# A nanobody interface with an ImmA/IrrE metallo-endopeptidase

The starting design is a nanobody that sits against a mostly helical surface of its target, an ImmA/IrrE family metallo-endopeptidase from Actinomycetes. All structures and binding changes described here are computed, and none has been confirmed by measurement.

Target sequence: MAAKIVDGVIFICASLTQAARRSALGHELEHIDRGSEHDIPDSWFRRKEEQAVDIIAARKLIELDDLVEALTWTRGLPDRECAWELWTDVHTLTVRIAHLTPDERRYLSNELERRQL

Starting nanobody: QVQLQESGGGLVQPGGSLRLSCAASGFFVFARLMSWVRQAPGEGREWVSGIRRNDGGTDYADSVKGRFTIARDNVKNTLYLLMDSLKSDDTAVYYCAKGGIGTRTLSLDYFYSWGQGTQVTVSS

Folding the sequences together gives this model.
Amino acid sequence: MAAKIVDGVIFICASLTQAARRSALGHELEHIDRGSEHDIPDSWFRRKEEQAVDIIAARKLIELDDLVEALTWTRGLPDRECAWELWTDVHTLTVRIAHLTPDERRYLSNELERRQL
Amino acid sequence: QVQLQESGGGLVQPGGSLRLSCAASGFFVFARLMSWVRQAPGEGREWVSGIRRNDGGTDYADSVKGRFTIARDNVKNTLYLLMDSLKSDDTAVYYCAKGGIGTRTLSLDYFYSWGQGTQVTVSS
């Protein structure tokens, strides 16, 4: 268990790397912002809420211009080194990329092309 | 969209106190180096205080050390500057500023708020 919220307090596993702790903290803060820090009994709604939290937290953890710079450094590869440059875990990077809006994809593509990647 | 909104400025007498707030959206305050920067009339920008992302360590310009306190509230996603023992020299527009990730970020324009700032005026 990477993190949890108990009585309004966020607990984060002490053995996590700094990148994983940042990602876990962002995820839990997003639950608080959305009012979903409590258990959701229905499994379908719980899964949908977790998905929404993942997407929004990834957007707040990884800004688009930072993603452009990290991918420039890794020559376009969204790998573990890319996640390290963003100080996040690979899951957060994967979620961020998977949920780029059409405008964001166009911007990212144009920036990478301008940088000959 | 990244946004920073400063508030809490005003007119105070010397020796007075104010609390400035910087409400952030589009990013997590805890995830960035955050700073307060001020600009007095006819002067350049002066860094006032910063709070680091890794351990939340704080730093202060010598001119404000012991009088100002930087803090953040991760739940409200808000940065604060608590100003005590204000002097006329503290009169300025105060801006909150967001730092980039490491040394790979571009110009300073990407690291600072573009909001209006909040005016602090210390006069008798």

Numbering runs sequentially along each chain, without an antibody scheme. In the binder's CDR1, F28 and F30 cover a largely nonpolar target patch around L25, G26, L29 and L61. Binder R32 forms salt bridges with target E63 and D66, while R53 in CDR2 rests on target W87. From CDR3, K98 pairs with target E63, I101 lies against target D66 and L86, and R104 pairs with target E85.

Each variant mutates the parent sequence, meaning the best binder design so far, and is compared with it.

## CDR1 and the nonpolar patch

The first variant combines F28L and F30Y. Binder F28 touches target G26, L29, A57, K60 and L61, while binder F30 touches target R22, L25, G26 and L29. Predicted affinity decreases sharply. No reliable binding pose emerges; leucine may fill the patch poorly, but the two effects cannot be separated here.

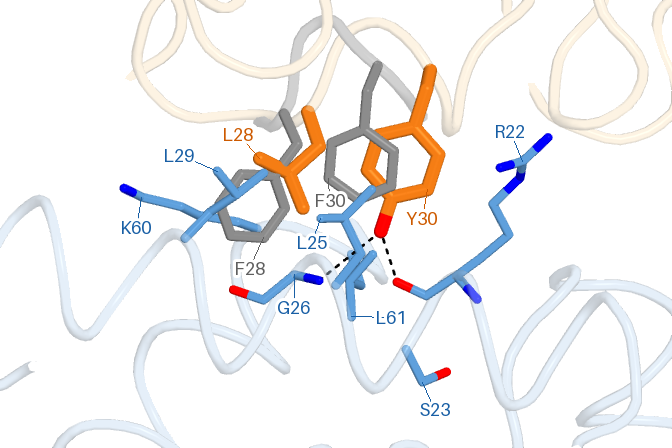
F28L and F30Y near target R22, L29 and L61, with old side chains gray, new ones orange and target residues blue. Throughout, dashed lines are the polar contacts of just the one model drawn; the text counts only contacts that most of the models share.

F28N puts a small amide on the same patch, and L106V shortens a CDR3 residue with no lasting target contact. The pair is computed to be very unfavorable. The binder cannot be placed with confidence, plausibly because asparagine is a poor substitute for a nonpolar ring, though L106V may contribute.

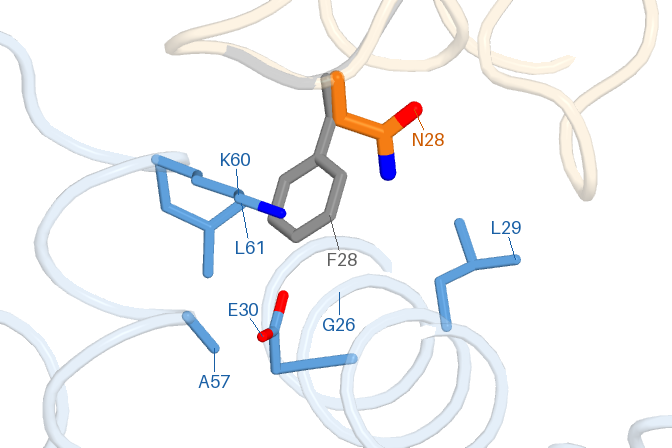
F28N, overlaid on the parent's pose, near target G26, L29, A57 and L61.

F27D changes a neighboring ring that only grazes target K60 and E63. Predicted affinity is much lower, and the pose is uncertain. Such light contacts hardly explain this; aspartate might disturb the shape of CDR1 or be repelled by target E63.

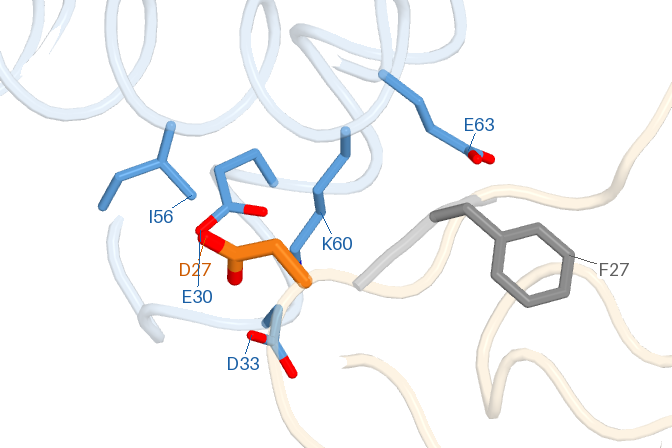
F27D, overlaid on the parent's pose, near target E30, K60 and E63.

## The acidic stretch and the surface around target R22

G102F and Y112R alter two CDR3 positions that make no persistent contact with the target. Together they are expected to help, and both enter the parent sequence. Binder F102 lies across target D66, E69, A70 and E85, and binder R112 forms salt bridges with target E63 and D66. Target D66 also gains a hydrogen bond to the binder's I101 backbone but loses its bridge to binder R32. Added buried surface and complementary charge could both contribute.

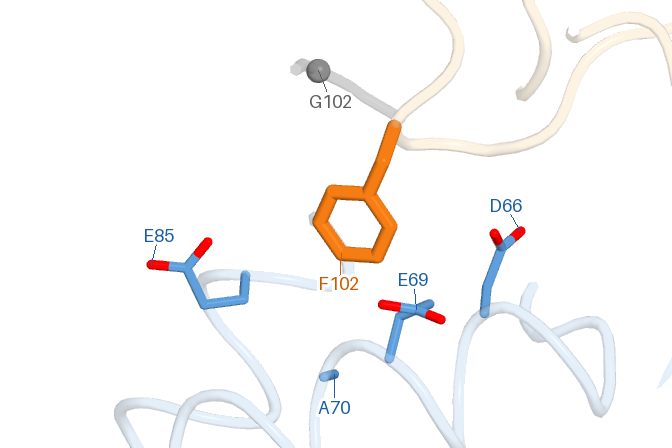
G102F with target D66, E69, A70 and E85.

The next variant pairs F30Y with R53P. Binder F30 contacts target R22, L25, G26, L29 and now L61, and binder R53 leans on target W87. Predicted affinity increases, so both mutations are carried forward. Binder Y30 keeps most of those contacts and adds hydrogen bonds to the backbone of target R22 and G26, while binder P53 stays against target W87. The gain may reflect these bonds, less positive charge near target R22, or both. It also makes F28L the likelier problem in the first variant.

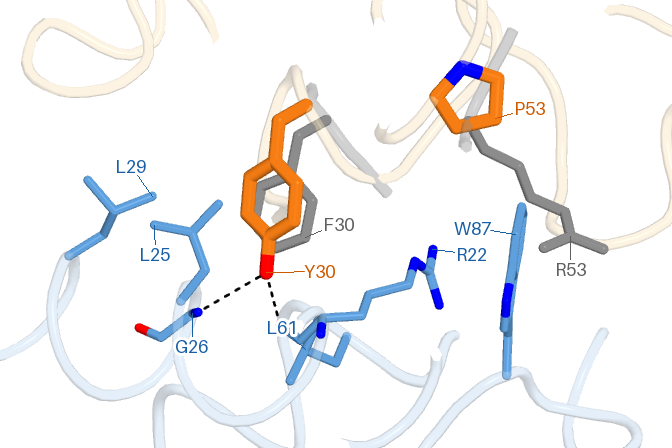
F30Y and R53P with target R22, G26, L29 and W87.

N54W replaces a residue that hydrogen-bonds to target R22 and touches target W87, while R112E reverses the charge facing target E63 and D66. This combination is expected to hurt considerably. Binder W54 meets target R22 without the hydrogen bond, and the binder's A31 backbone loses its own bond to that arginine. Binder E112 sits beside two carboxylates, so repulsion probably adds to the cost.

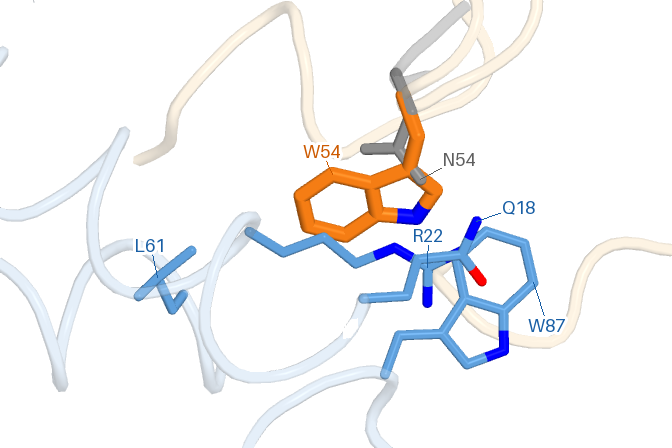
N54W with target Q18, R22, L61 and W87.

## Target L29, target E63 and their neighbors

F28H, made alone, exchanges the ring lying against target G26, L29, A57, K60 and L61. Predicted affinity is far lower, with no dependable pose. Histidine is aromatic but smaller and more polar, which suggests that this site needs a larger hydrophobic face.

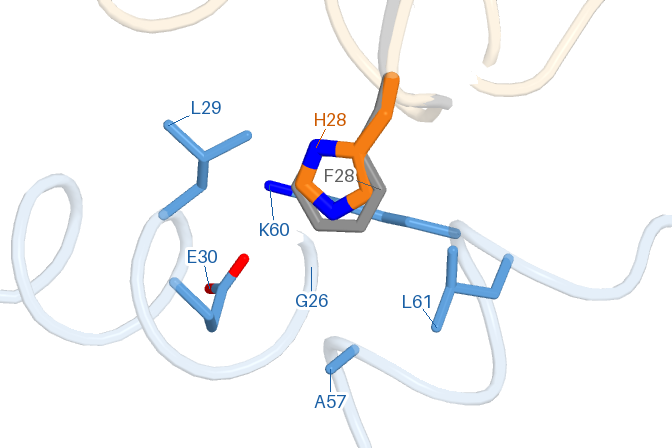
F28H with target G26, L29, A57, K60 and L61.

K98S and R112H change two binder residues that bridge to target E63, the latter also to target D66. The result is computed to be strongly unfavorable. Binder S98 has no stable contact, and binder H112 only brushes target E63. Serine is uncharged and histidine mostly so at neutral pH, making lost charge pairing the likely cause.

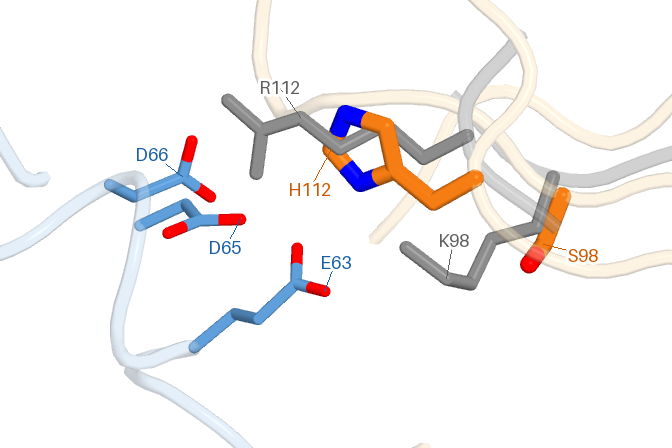
K98S and R112H with target E63, D65 and D66.

F28I places a branched side chain on the nonpolar patch, and K98E turns a partner of target E63 into an acid. Predicted affinity decreases steeply. The model finds no convincing placement for the binder, and either the missing ring or charge repulsion could be responsible.

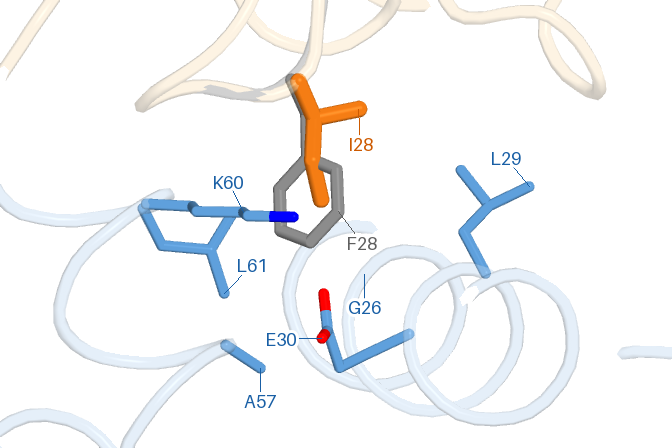
F28I, overlaid on the parent's pose, near target G26, L29 and L61.

## CDR3 and the surface from target D66 to W87

G99F adds a ring at a CDR3 glycine with no regular target contact. It is expected to hurt a great deal. Binder F99 makes no lasting contact either, so the interface offers no direct explanation. The loop may need glycine's small size or backbone freedom.

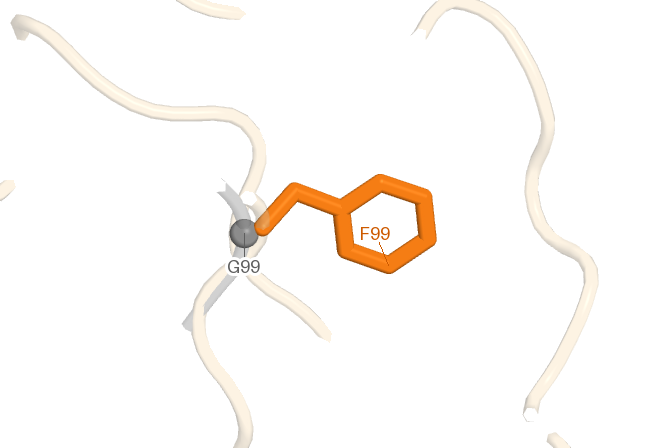
G99F, with no target residue close enough to be drawn.

I101G removes a side chain that rests on target D66, L86 and W87, at a position whose backbone bonds to target D66. Predicted affinity is much lower. Binder G101 only skims the surface, the hydrogen bond disappears, and binder R32 no longer bridges to target D66. Binder T103 and R104 pick up contacts with target W87 and W73, respectively, but these apparently cannot replace the isoleucine's fit.

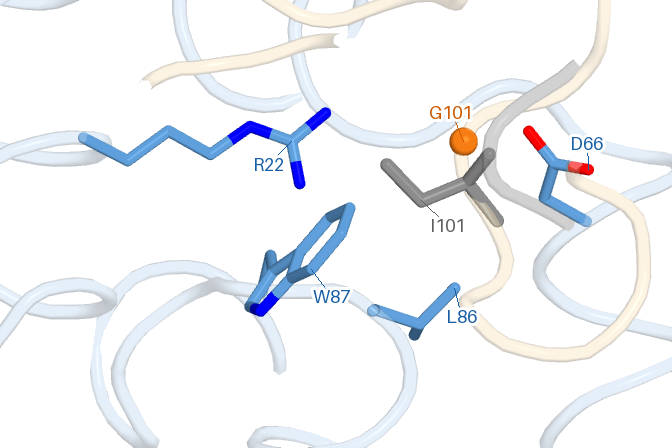
I101G with target R22, D66, L86 and W87.

I101T makes the same position smaller and polar, while F102Y adds a hydroxyl to the ring on target D66, E69, A70 and E85. The pair is computed to be highly unfavorable. Binder T101 hydrogen-bonds to target D66 but gives up the nonpolar contacts. Binder Y102 bonds to the target's W84 backbone and lies against target E85 and W87. The new bonds seem not to repay the lost packing.

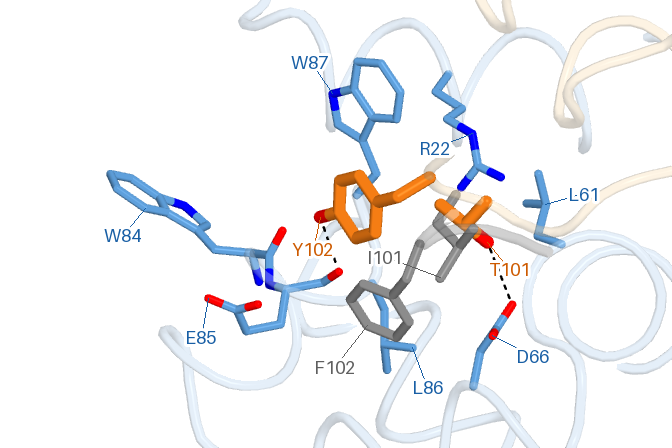
I101T and F102Y with target D66, W84, E85, L86 and W87.

Another variant combines F102Y with F27Y, at a position in faint contact with target K60. Predicted affinity decreases. Binder Y27 remains peripheral, while binder Y102 again leaves the phenylalanine's site for target W84 and W87. Binder I101 loses its bond to target D66, and binder R112 its bridge to target E63. The hydroxyl may pull CDR3 out of position, although an effect of F27Y cannot be excluded.

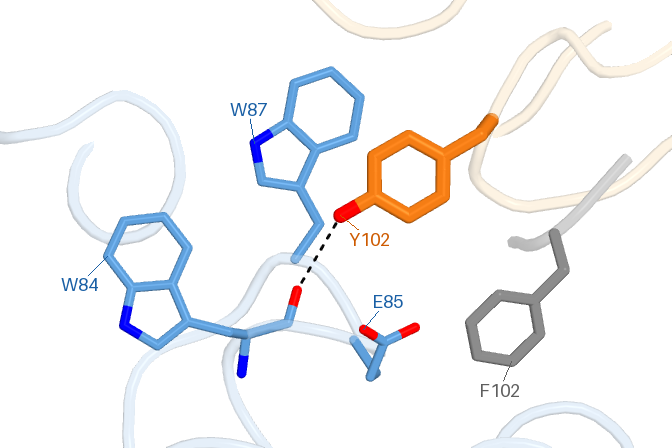
F102Y with target W84, E85 and W87, the parent overlaid on the variant's pose.

L106F enlarges a CDR3 residue that has no sustained contact with the target. Predicted affinity is higher, and the mutation joins the parent sequence. Binder F106 forms no steady contact either, leaving the gain unexplained by the interface. The ring might support the loop from within the nanobody.

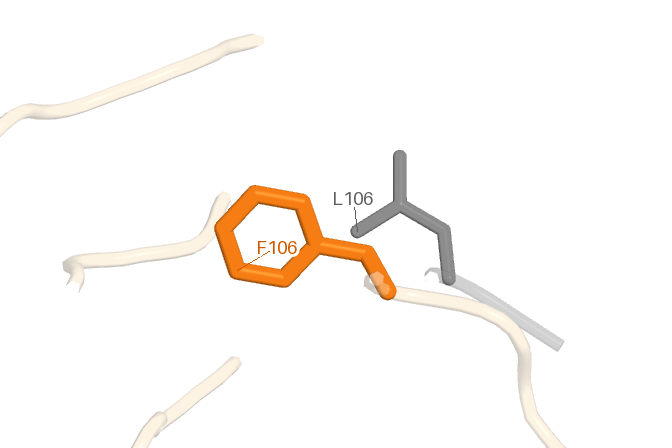
L106F, with no target residue within drawing distance.

## CDR1 and CDR2 beside target E30 and R22

F28Y adds a hydroxyl to the ring on target G26, L29, A57, K60 and L61. Predicted affinity is essentially unchanged, and the parent sequence keeps phenylalanine. Binder Y28 preserves these contacts and hydrogen-bonds to target E30 and the target's G26 backbone. The six-membered ring appears to be what matters, with the new bonds perhaps just offsetting the cost of stripping water from the hydroxyl.

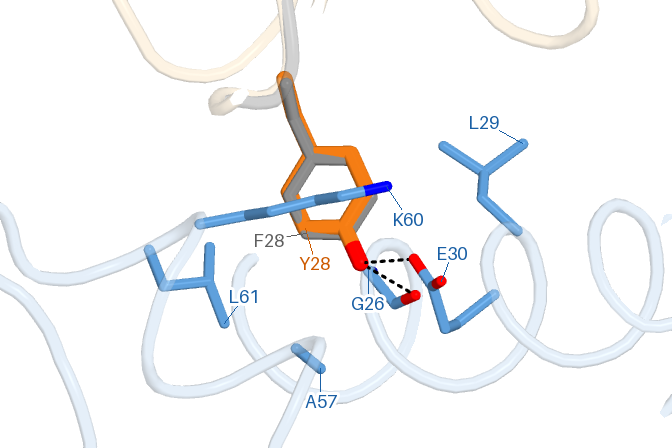
F28Y with target G26, L29, E30 and L61.

P53E and N54R change two CDR2 residues that touch target W87; binder N54 also contacts and hydrogen-bonds to target R22. These mutations are expected to hurt and are not retained. Both new side chains still reach target W87, but binder position 54 loses its hold on target R22, possibly because the two arginines repel each other.

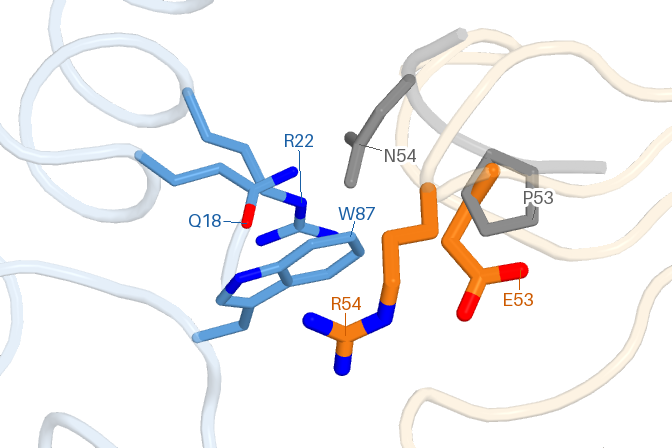
P53E and N54R with target Q18, R22 and W87.

## The interface as a whole

The best design in the series carries F30Y, R53P, G102F, L106F and Y112R. Its predicted affinity is far higher than that of the start, and its interface is modelled with confidence.

Final nanobody: QVQLQESGGGLVQPGGSLRLSCAASGFFVYARLMSWVRQAPGEGREWVSGIRPNDGGTDYADSVKGRFTIARDNVKNTLYLLMDSLKSDDTAVYYCAKGGIFTRTFSLDYFRSWGQGTQVTVSS

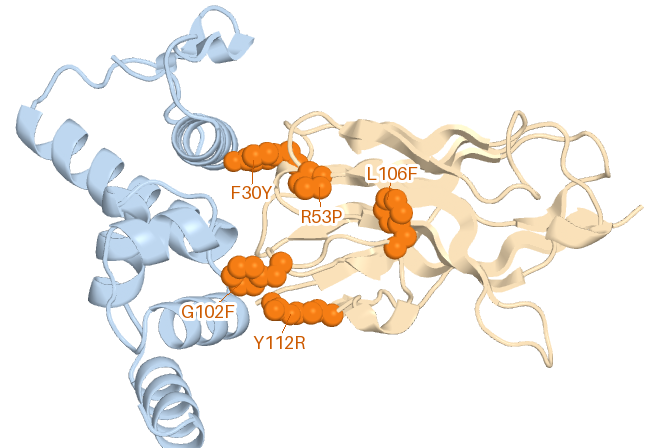
The final complex, with the target pale blue, the binder pale orange and side chains that differ from the start as orange spheres.

Against the target's patch around G26 and L29, the predictions favor large aromatic rings: phenylalanine or tyrosine at binder position 28, and tyrosine at 30, which was favorable together with proline at 53. Target E63 and D66 call for positive partners, supplied by binder R32, K98 and R112. The target surface spanning D66, A70 and L86 suits the hydrophobic binder residues I101 and F102, while target R22 is matched by neutral hydrogen-bond partners, binder N54 and the binder's A31 backbone.

The predictions disfavor smaller side chains at binder position 28, neutral or acidic replacements facing target E63, and trading hydrophobic fit for hydrogen bonds at binder positions 101 and 102, though much of this evidence comes from paired mutations. Binder positions with little target contact matter too: the predictions favor keeping glycine at 99, placing phenylalanine at 106 and avoiding aspartate at 27.